Scientist: The target is oxidized purine nucleoside triphosphate hydrolase from Candidatus Sungbacteria.

Target sequence: MDLSTHYTLCIVVDGGRVLLGEKKTGWGQGDWNAFGGRVEAGESNEQAMSRELFEEVGLRAVLSRPCGKIIGDFQPSGEQATVHLYIVSAFAGEPHESDEMRPQWFSADNLPLDRMWKGDRLWFQGVIAGKSVYGHIHYADEREFISSNLTWVDK

Starting nanobody, numbered sequentially along the chain: QVKLQESGGGLVQPGESLTLSCAVSVRGWMNEEAGWYRQAPGKQREMVASIYGRPFYFYLDSVKGRFTVSRDNTKNTVKLQMNSLKPEDTAIYYCNALRIMTPDIKTYWGQGTQVTVSS

In silico complex, binder last:
């Protein structure tokens, strides 16, 4: 039995830059996110990663690799999210704005950390530097960071 | 094969106590994170109590002071002591355990054990 919900999250990188999407509406409006979403029934993680990247910013991944797996627990709701992380280092197409997100390139040295989800701050720079991350993050339901237990693996 | 096995559920009267136990059948697990969740019919699941590091614990506000989560490393089990039970504690209780095996992390869920508190 697996009561965790599965998500993908991909980080698009190009020449020391990282592509992020500003959320335009709803929950987390104004935050900068990597691209991803829920793994649907019958999809592999790679299929979900590719579908969400295309839907959100119009890119097709050409070269990708897994770069980690993070399990998030939310209290008190008891939701558990298993997030499969990917780096996309080659892609086709040009980023375009969707109804949900406005894409923008950032220097890897100047990420908009104060406008990103607080849990993402814990691992984002490590994975863009080429490491892989595995671990567990505890949140309150309002996306407040409580604690983490992360393990790092060099590429 | 990792297996979580809950036990200790049952039917009790208000004010009584139960001890839930979760046996984890994996060698070397004892420092991993674990917790107890519950779900009543028609309601969203909630995290009741967890151990996510030493000495870090979480308790749902409605059970604080009544429930205690603990770990028995000699028996590779996680326990939930449930005192002063109330009808609103009626639910299926699930054990969850996390295991880090670099380069991976996995989550495991038990089948659940019913706790029913009647008047």
């Amino acid at each position: 039995m697996d009561l965790s919900t599965h998500y993908t999250l991909c980080i698009v990188v190009d020449g020391g830059r990282v592509l992020l999407g500003e959320k335009k509406t709803g929950w987390g409006q104004g935050d900068w996110n990597a691209f991803g979403g829920r793994v649907e029934a019958g999809e592999s993680n790679e299929q979900a990663m590719s579908r969400e990247l295309f839907e959100e910013v119009g890119l097709r991944a050409v070269l990708s690799r897994p770069c980690g797996k993070i399990i998030g627990d939310f209290q008190p709701s008891g939701e558990q999210a298993t997030v499969h992380l990917y780096i996309v280092s080659a892609f086709a197409g040009e980023p375009h704005e969707s109804d949900e997100m406005r894409p923008q390139w950032f220097s890897a040295d100047n990420l908009p950390l104060d406008r990103m989800w607080k849990g993402d701050r814990l691992w984002f720079q490590g994975v863009i530097a080429g490491k892989s991350v595995y671990g567990h993050i505890h949140y309150a339901d309002e996306r407040e960071f409580i604690s983490s237990n992360l393990t790092w693996v060099d590429k | 094969q990792v297996k979580l096995q809950e036990s200790g559920g049952g039917l009790v009267q208000p004010g009584e106590s139960l001890t839930l136990s979760c046996a984890v059948s994996v060698r070397g697990w004892m420092n991993e994170e674990a917790g107890w969740y519950r779900q009543a019919p028609g309601k969203q699941r909630e995290m009741v109590a967890s151990i996510y590091g030493r000495p870090f614990y979480f308790y749902l506000d409605s059970v604080k002071g009544r429930f205690t989560v603990s770990r028995d490393n000699t028996k590779n089990t996680v326990k939930l002591q449930m005192n002063s039970l109330k009808p609103e504690d009626t639910a299926i209780y699930y054990c969850n355990a996390l295991r880090i095996m670099t380069p991976d992390i996995k989550t495991y869920w038990g089948q659940g054990t019913q706790v029913t508190v009647s008047s």

Colleague: Every structure and every effect on binding here is a computed prediction, not a measurement.

Scientist: Is the binder's T107R variant predicted to strengthen or weaken binding?

Colleague: To weaken it sharply. T107, in CDR3, rests against the target's I71 and Q80 and hydrogen-bonds to Q80. With arginine, the binder has no reliable placement. A long, charged side chain probably cannot fit where the compact threonine does. The starting design remains the parent sequence.

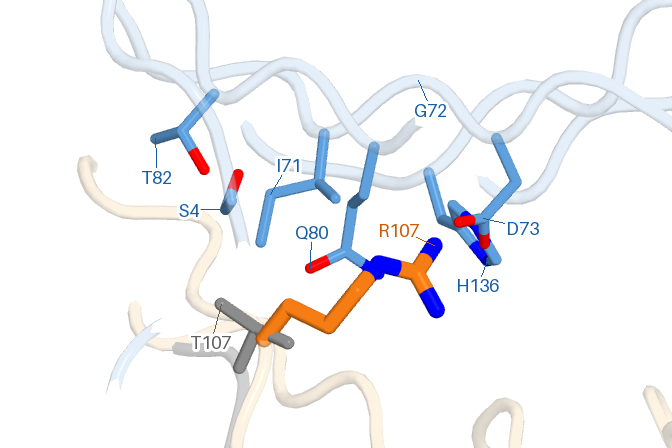
T107R laid onto the parent's pose near target I71 and Q80, with the old side chain gray, the new one orange and target residues blue. In every panel, a dashed line is a polar contact in that particular model; some don't hold up in repeat predictions, and the text doesn't count them.

Scientist: Any binding penalty from N96Y?

Colleague: Yes, a heavy predicted penalty. N96 of CDR3 also hydrogen-bonds to the target's Q80, and the tyrosine variant has no dependable pose. The ring may be too bulky to preserve that short polar link.

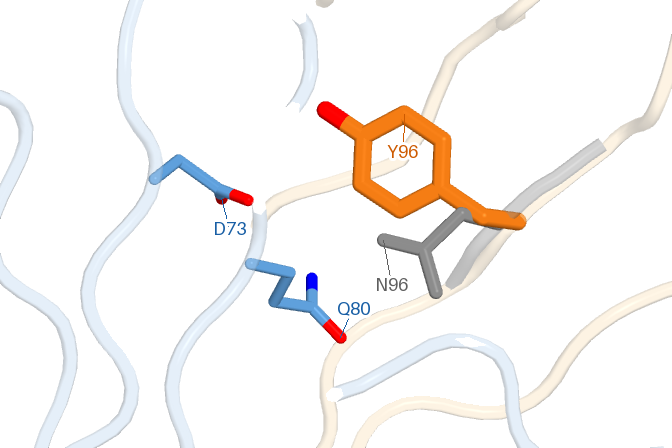
N96Y overlaid on the parent's pose, beside target D73 and Q80.

Scientist: Would Y52S, F58N and P103L together strengthen the binder's grip?

Colleague: No, the modelled grip is far weaker. In CDR2, Y52 lies against the target's H138, I146 and S147, and F58 against its Q75 and P76. P103 in CDR3 meets target Y134. The variant's position is uncertain. Losing both aromatic rings removes much packing surface, but no single substitution can be blamed.

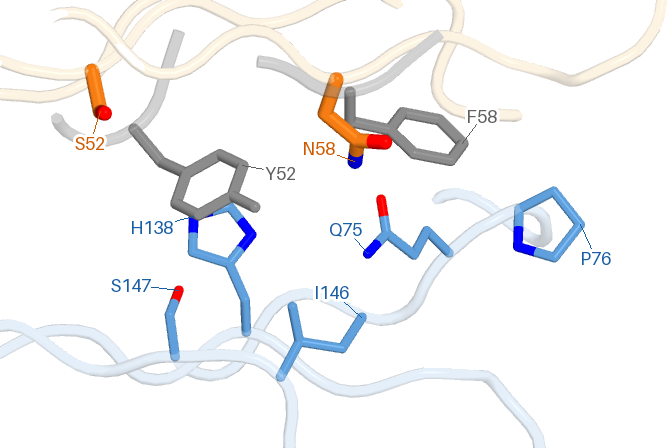
Y52S and F58N on the parent's pose, with target Q75, P76, H138, I146 and S147.

Scientist: Does binding survive S50D intact?

Colleague: No, it is expected to weaken greatly. S50 in CDR2 has no lasting contact with the target, so lost contacts don't explain why the variant fails to settle. Perhaps a carboxylate is costly to shield from water here.

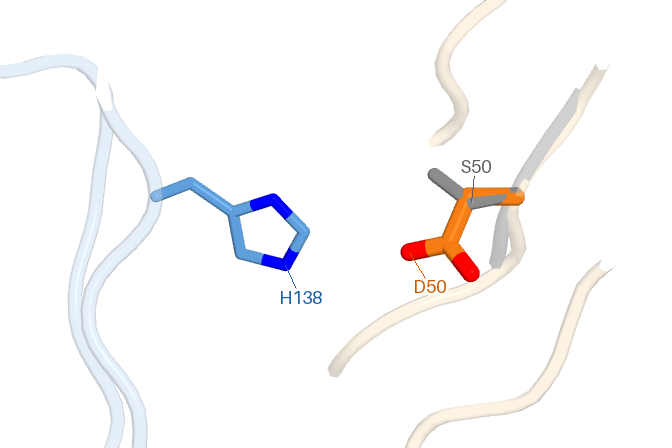
S50D superimposed on the parent's pose, near target H138.

Scientist: Predict the direction in which L98D shifts affinity.

Colleague: Downward; predicted affinity drops steeply. L98 in CDR3 nestles against the target's I71 and H136, and no convincing complex emerges with aspartate. The likely reason is that a charge replaces a hydrocarbon surface well matched to isoleucine and the face of a histidine ring.

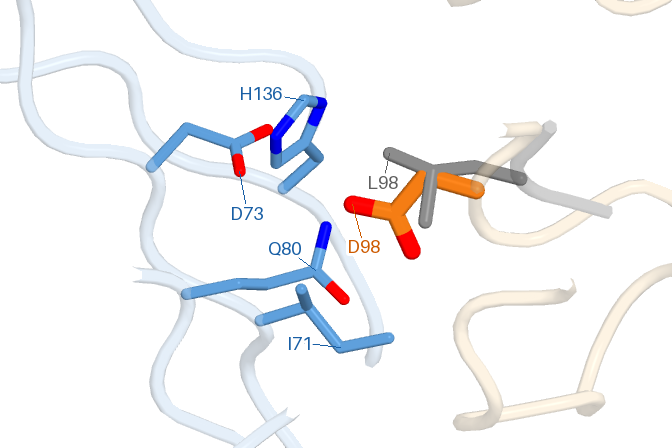
L98D on the parent's pose, among target I71, D73, Q80 and H136.

Scientist: Are Y52F, F58W and T107D together predicted to strengthen or weaken binding?

Colleague: To weaken it greatly, leaving the binding mode unresolved. Binder position 52 loses its hydroxyl, position 58 gets a larger ring where it met target Q75 and P76, and position 107 gains a charge where it met target I71 and Q80. The arginine result makes me suspect T107D, but this round doesn't isolate it.

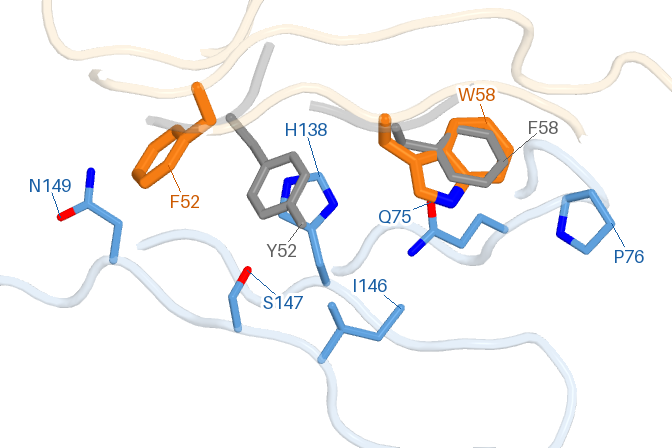
Y52F and F58W overlaid on the parent's pose, with target Q75, P76, H138 and I146.

Scientist: Any binding penalty from E33Q, P103S and K106F?

Colleague: None; the prediction is a bonus. In CDR1, Q33 keeps the hydrogen bond and packing that E33 had with the target's H136, without the charge. In CDR3, S103 only brushes target Y134 and V153, whereas proline sat against Y134. F106 grazes target K69 and I71, as lysine did.

In the binder's framework, M47 gains contact with target H138 and W109 with target M1, while Y37 loses its hydrogen bond to target D73. Removing a negative charge near that aspartate might help, but the contacts don't single out a cause. All three substitutions enter the parent sequence.

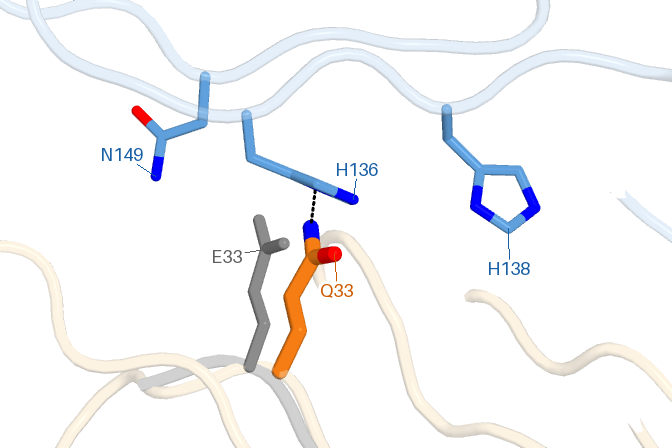
E33Q with target H136, H138 and N149.

Scientist: Would Y52S alone strengthen the grip?

Colleague: Yes, it strengthens predicted binding. Serine gives up the tyrosine's packing with the target's H138, I146 and S147 and makes no lasting contact of its own. The binder's W109 also loses touch with target M1. Those losses don't explain a gain, though the smaller residue may relieve crowding.

This also shifts suspicion for the earlier Y52S combination toward F58N or P103L, although the background differed. S52 joins the parent sequence.

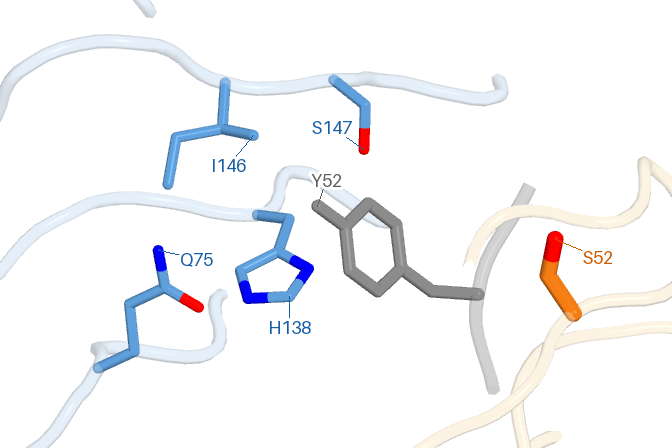
Y52S with target Q75, H138, I146 and S147.

Scientist: Does binding survive F56V, T102S and D104V intact?

Colleague: No, computed binding falls a long way. F56 in CDR2 only skims the target's I146 and S147, and T102 in CDR3 skims its Y134, T151 and V153. Nearby D104 forms a salt bridge with target K69. The variant has no trustworthy pose. Valine cannot make that bridge, so it is the obvious suspect, though not isolated here.

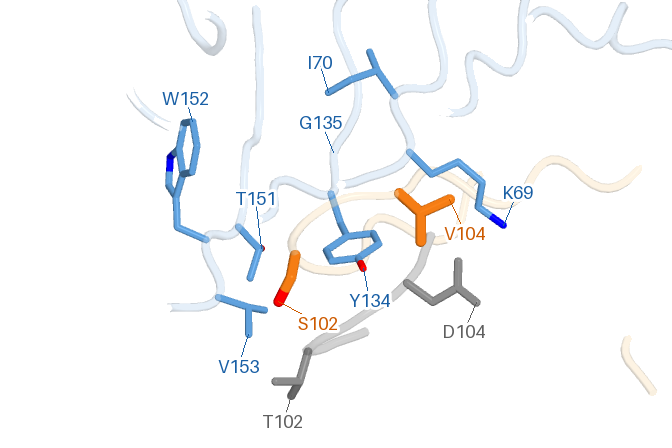
T102S and D104V on the parent's pose, with target K69, Y134, T151 and V153.

Scientist: Which way do R54S, L98R and D104Y shift affinity?

Colleague: Downward; affinity likely drops a great deal. R54 in CDR2 leans on the target's N149, L98 covers its I71 and H136, and D104 pairs with its K69. The variant cannot be placed with any certainty. It shortens the first side chain, puts a charge at the second and removes the charge from the third, and any of these could contribute.

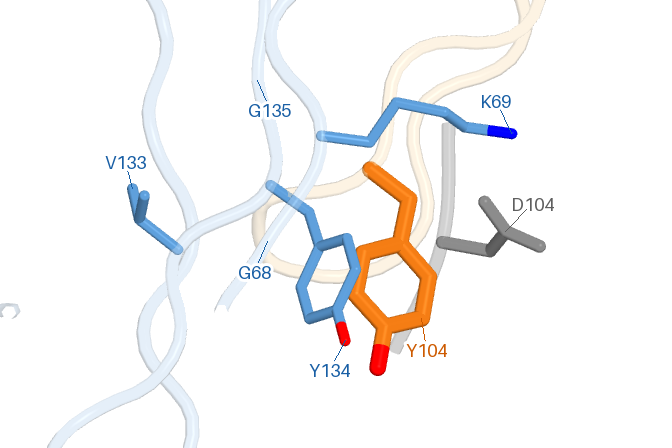
D104Y superimposed on the parent's pose, near target K69, Y134 and G135.

Scientist: Is I100R predicted to strengthen or weaken binding?

Colleague: To weaken it severely. I100 in CDR3 lies against the target's N149, and the arginine variant finds no clear binding position. Although asparagine is polar, this spot seems to suit a compact, branched hydrophobic residue better than a long, charged one.

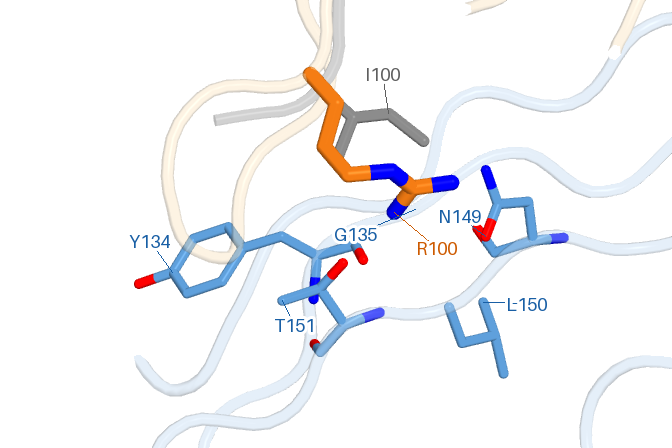
I100R on the parent's pose, near target Y134, N149 and T151.

Scientist: Any binding penalty from D104V by itself?

Colleague: Yes, a large one in the prediction. Valine removes the carboxylate that pairs with the target's K69, and the complex becomes ill-defined. That points to the salt bridge as an anchor for CDR3. This substitution would suffice to explain the earlier result with F56V and T102S, so their own effects remain unknown.

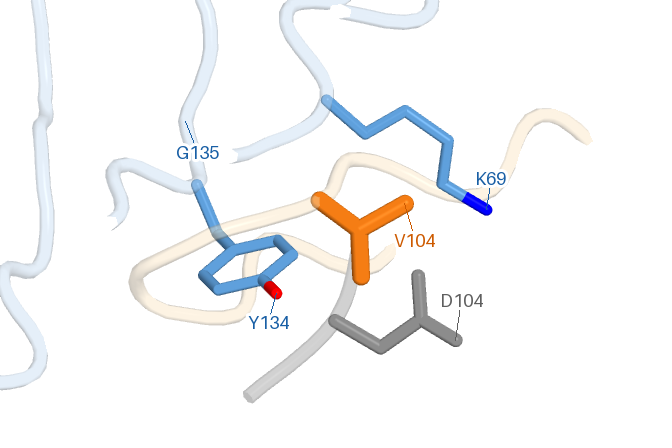
D104V overlaid on the parent's pose, with target K69, Y134 and G135.

Scientist: Would F56R, F58Y and I105L strengthen the grip?

Colleague: No, the expected grip is much weaker. F56 lightly meets the target's I146 and S147, and F58 rests on its Q75. I105 in CDR3 makes a backbone hydrogen bond to target K69 and fits against K69, I71, G135 and H136. No firm pose emerges for the variant. Leucine branches differently and could disturb that fit, but the new charge at 56 or hydroxyl at 58 could also be responsible.

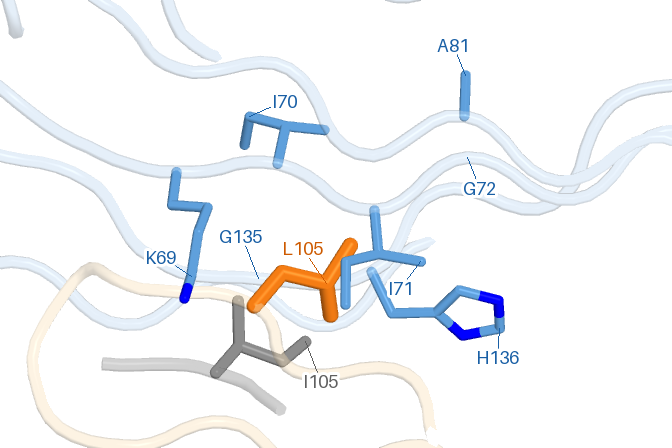
I105L on the parent's pose, among target K69, I71, G135 and H136.

Scientist: Does binding survive F56Y intact?

Colleague: Yes, predicted binding stays about the same. Where phenylalanine only grazed the target's I146 and S147, tyrosine hydrogen-bonds to its Q75 and sits against H138 and I146. The added contacts bring no clear benefit, perhaps because the new bond merely replaces bonds to water. The parent sequence keeps F56.

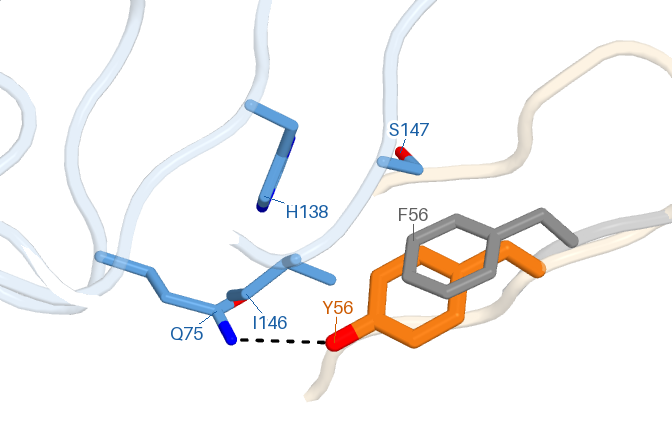
F56Y with target Q75, H138, I146 and S147.

Scientist: Predict the direction in which T102F shifts affinity.

Colleague: Sharply downward, by the prediction. T102 makes only glancing contact with the target's Y134, T151 and V153, yet the phenylalanine variant has no reliable placement. Those contacts explain little. A large ring might alter the shape of CDR3, which has to present D104 and I105 just beyond it.

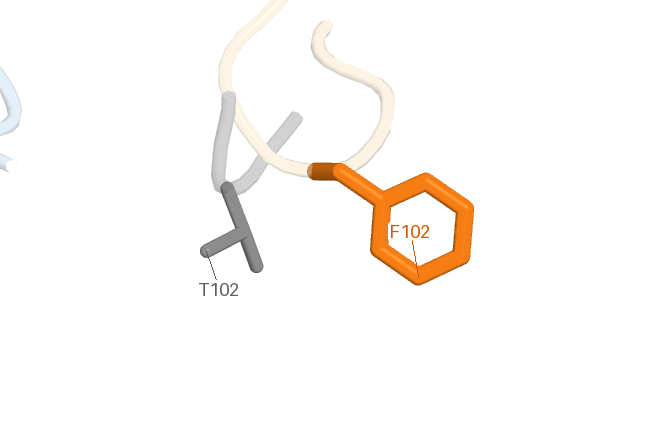
T102F on the parent's pose, with no target residue close enough to be drawn.

Scientist: Is D104Y alone predicted to strengthen or weaken binding?

Colleague: To weaken it greatly. The salt bridge to the target's K69 is no longer possible, and the pose is again uncertain. Small valine and large tyrosine fare alike, which suggests that the missing charge matters more than size. D104Y could also account for the earlier result with R54S and L98R.

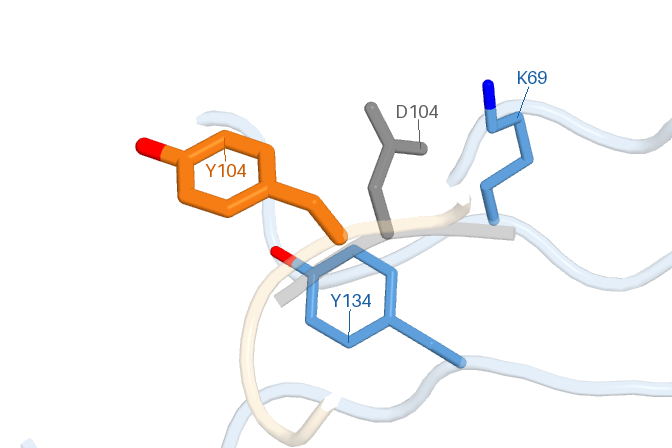
D104Y with target K69 and Y134.

Scientist: Any binding penalty from D104E, I105L and T107S?

Colleague: Yes, a steep predicted penalty. In the parent sequence, these CDR3 residues supply the bridge to the target's K69, the fit around its I71 and H136, and a hydrogen bond to its Q80. The variant yields no dependable complex, although each substitution is conservative. Glutamate reaches farther, leucine moves a branch and serine drops a methyl group. This stretch probably needs exact shape as well as the right chemistry, but the effects can't be separated.

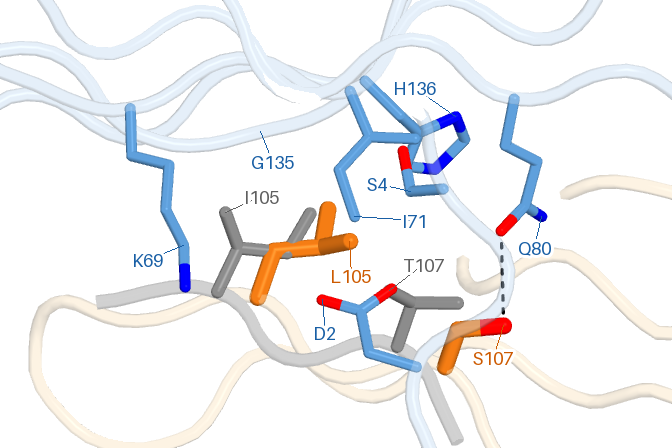
I105L and T107S with target K69, I71, Q80, G135 and H136.

Scientist: Which design comes out best overall?

Colleague: The one carrying E33Q, Y52S, P103S and K106F. It is predicted to bind far better than the starting design, and its interface is modelled with confidence.

Final sequence: QVKLQESGGGLVQPGESLTLSCAVSVRGWMNEQAGWYRQAPGKQREMVASISGRPFYFYLDSVKGRFTVSRDNTKNTVKLQMNSLKPEDTAIYYCNALRIMTSDIFTYWGQGTQVTVSS

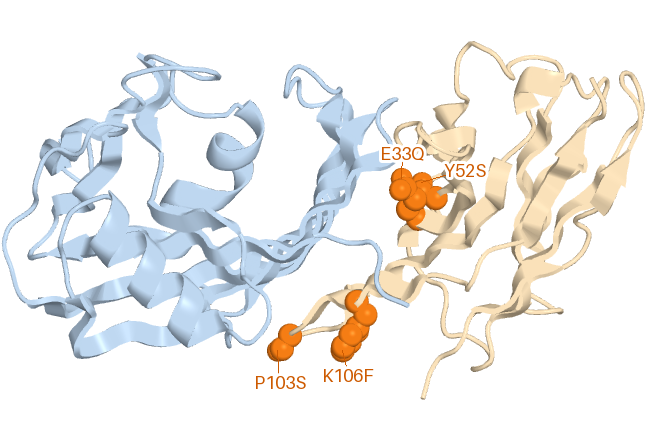
The whole final complex, with the target pale blue, the binder pale orange and side chains that differ from the start as orange spheres.

Scientist: So what does this target want from a binder?

Colleague: The predictions favor a closely fitted CDR3 against the target's strands. That means aspartate at binder position 104 for target K69, hydrophobic L98 and I105 over target I71 and H136, and I100 against target N149. Small polar N96 and T107 hydrogen-bond to target Q80, as does the framework's W109.

Around that core, the final model has the binder's E32 hydrogen-bonding to target H136 and N149, and Q33 now bonding to target D73 while lying against H136. The binder's Y37, R45, M47, F58 and Y94 meet the target's N-terminus and its stretch from D73 to G78, though none was varied alone. Serine is favored over tyrosine at binder position 52, and either phenylalanine or tyrosine suits 56.

The predictions disfavor removing the charge at 104, adding aspartate at 50 or 98, arginine at 100 or 107, or a large ring at 96 or 102. They also caution against judging a substitution by contacts alone, since shedding some at 52 improves modelled binding while adding some at 56 leaves it about the same.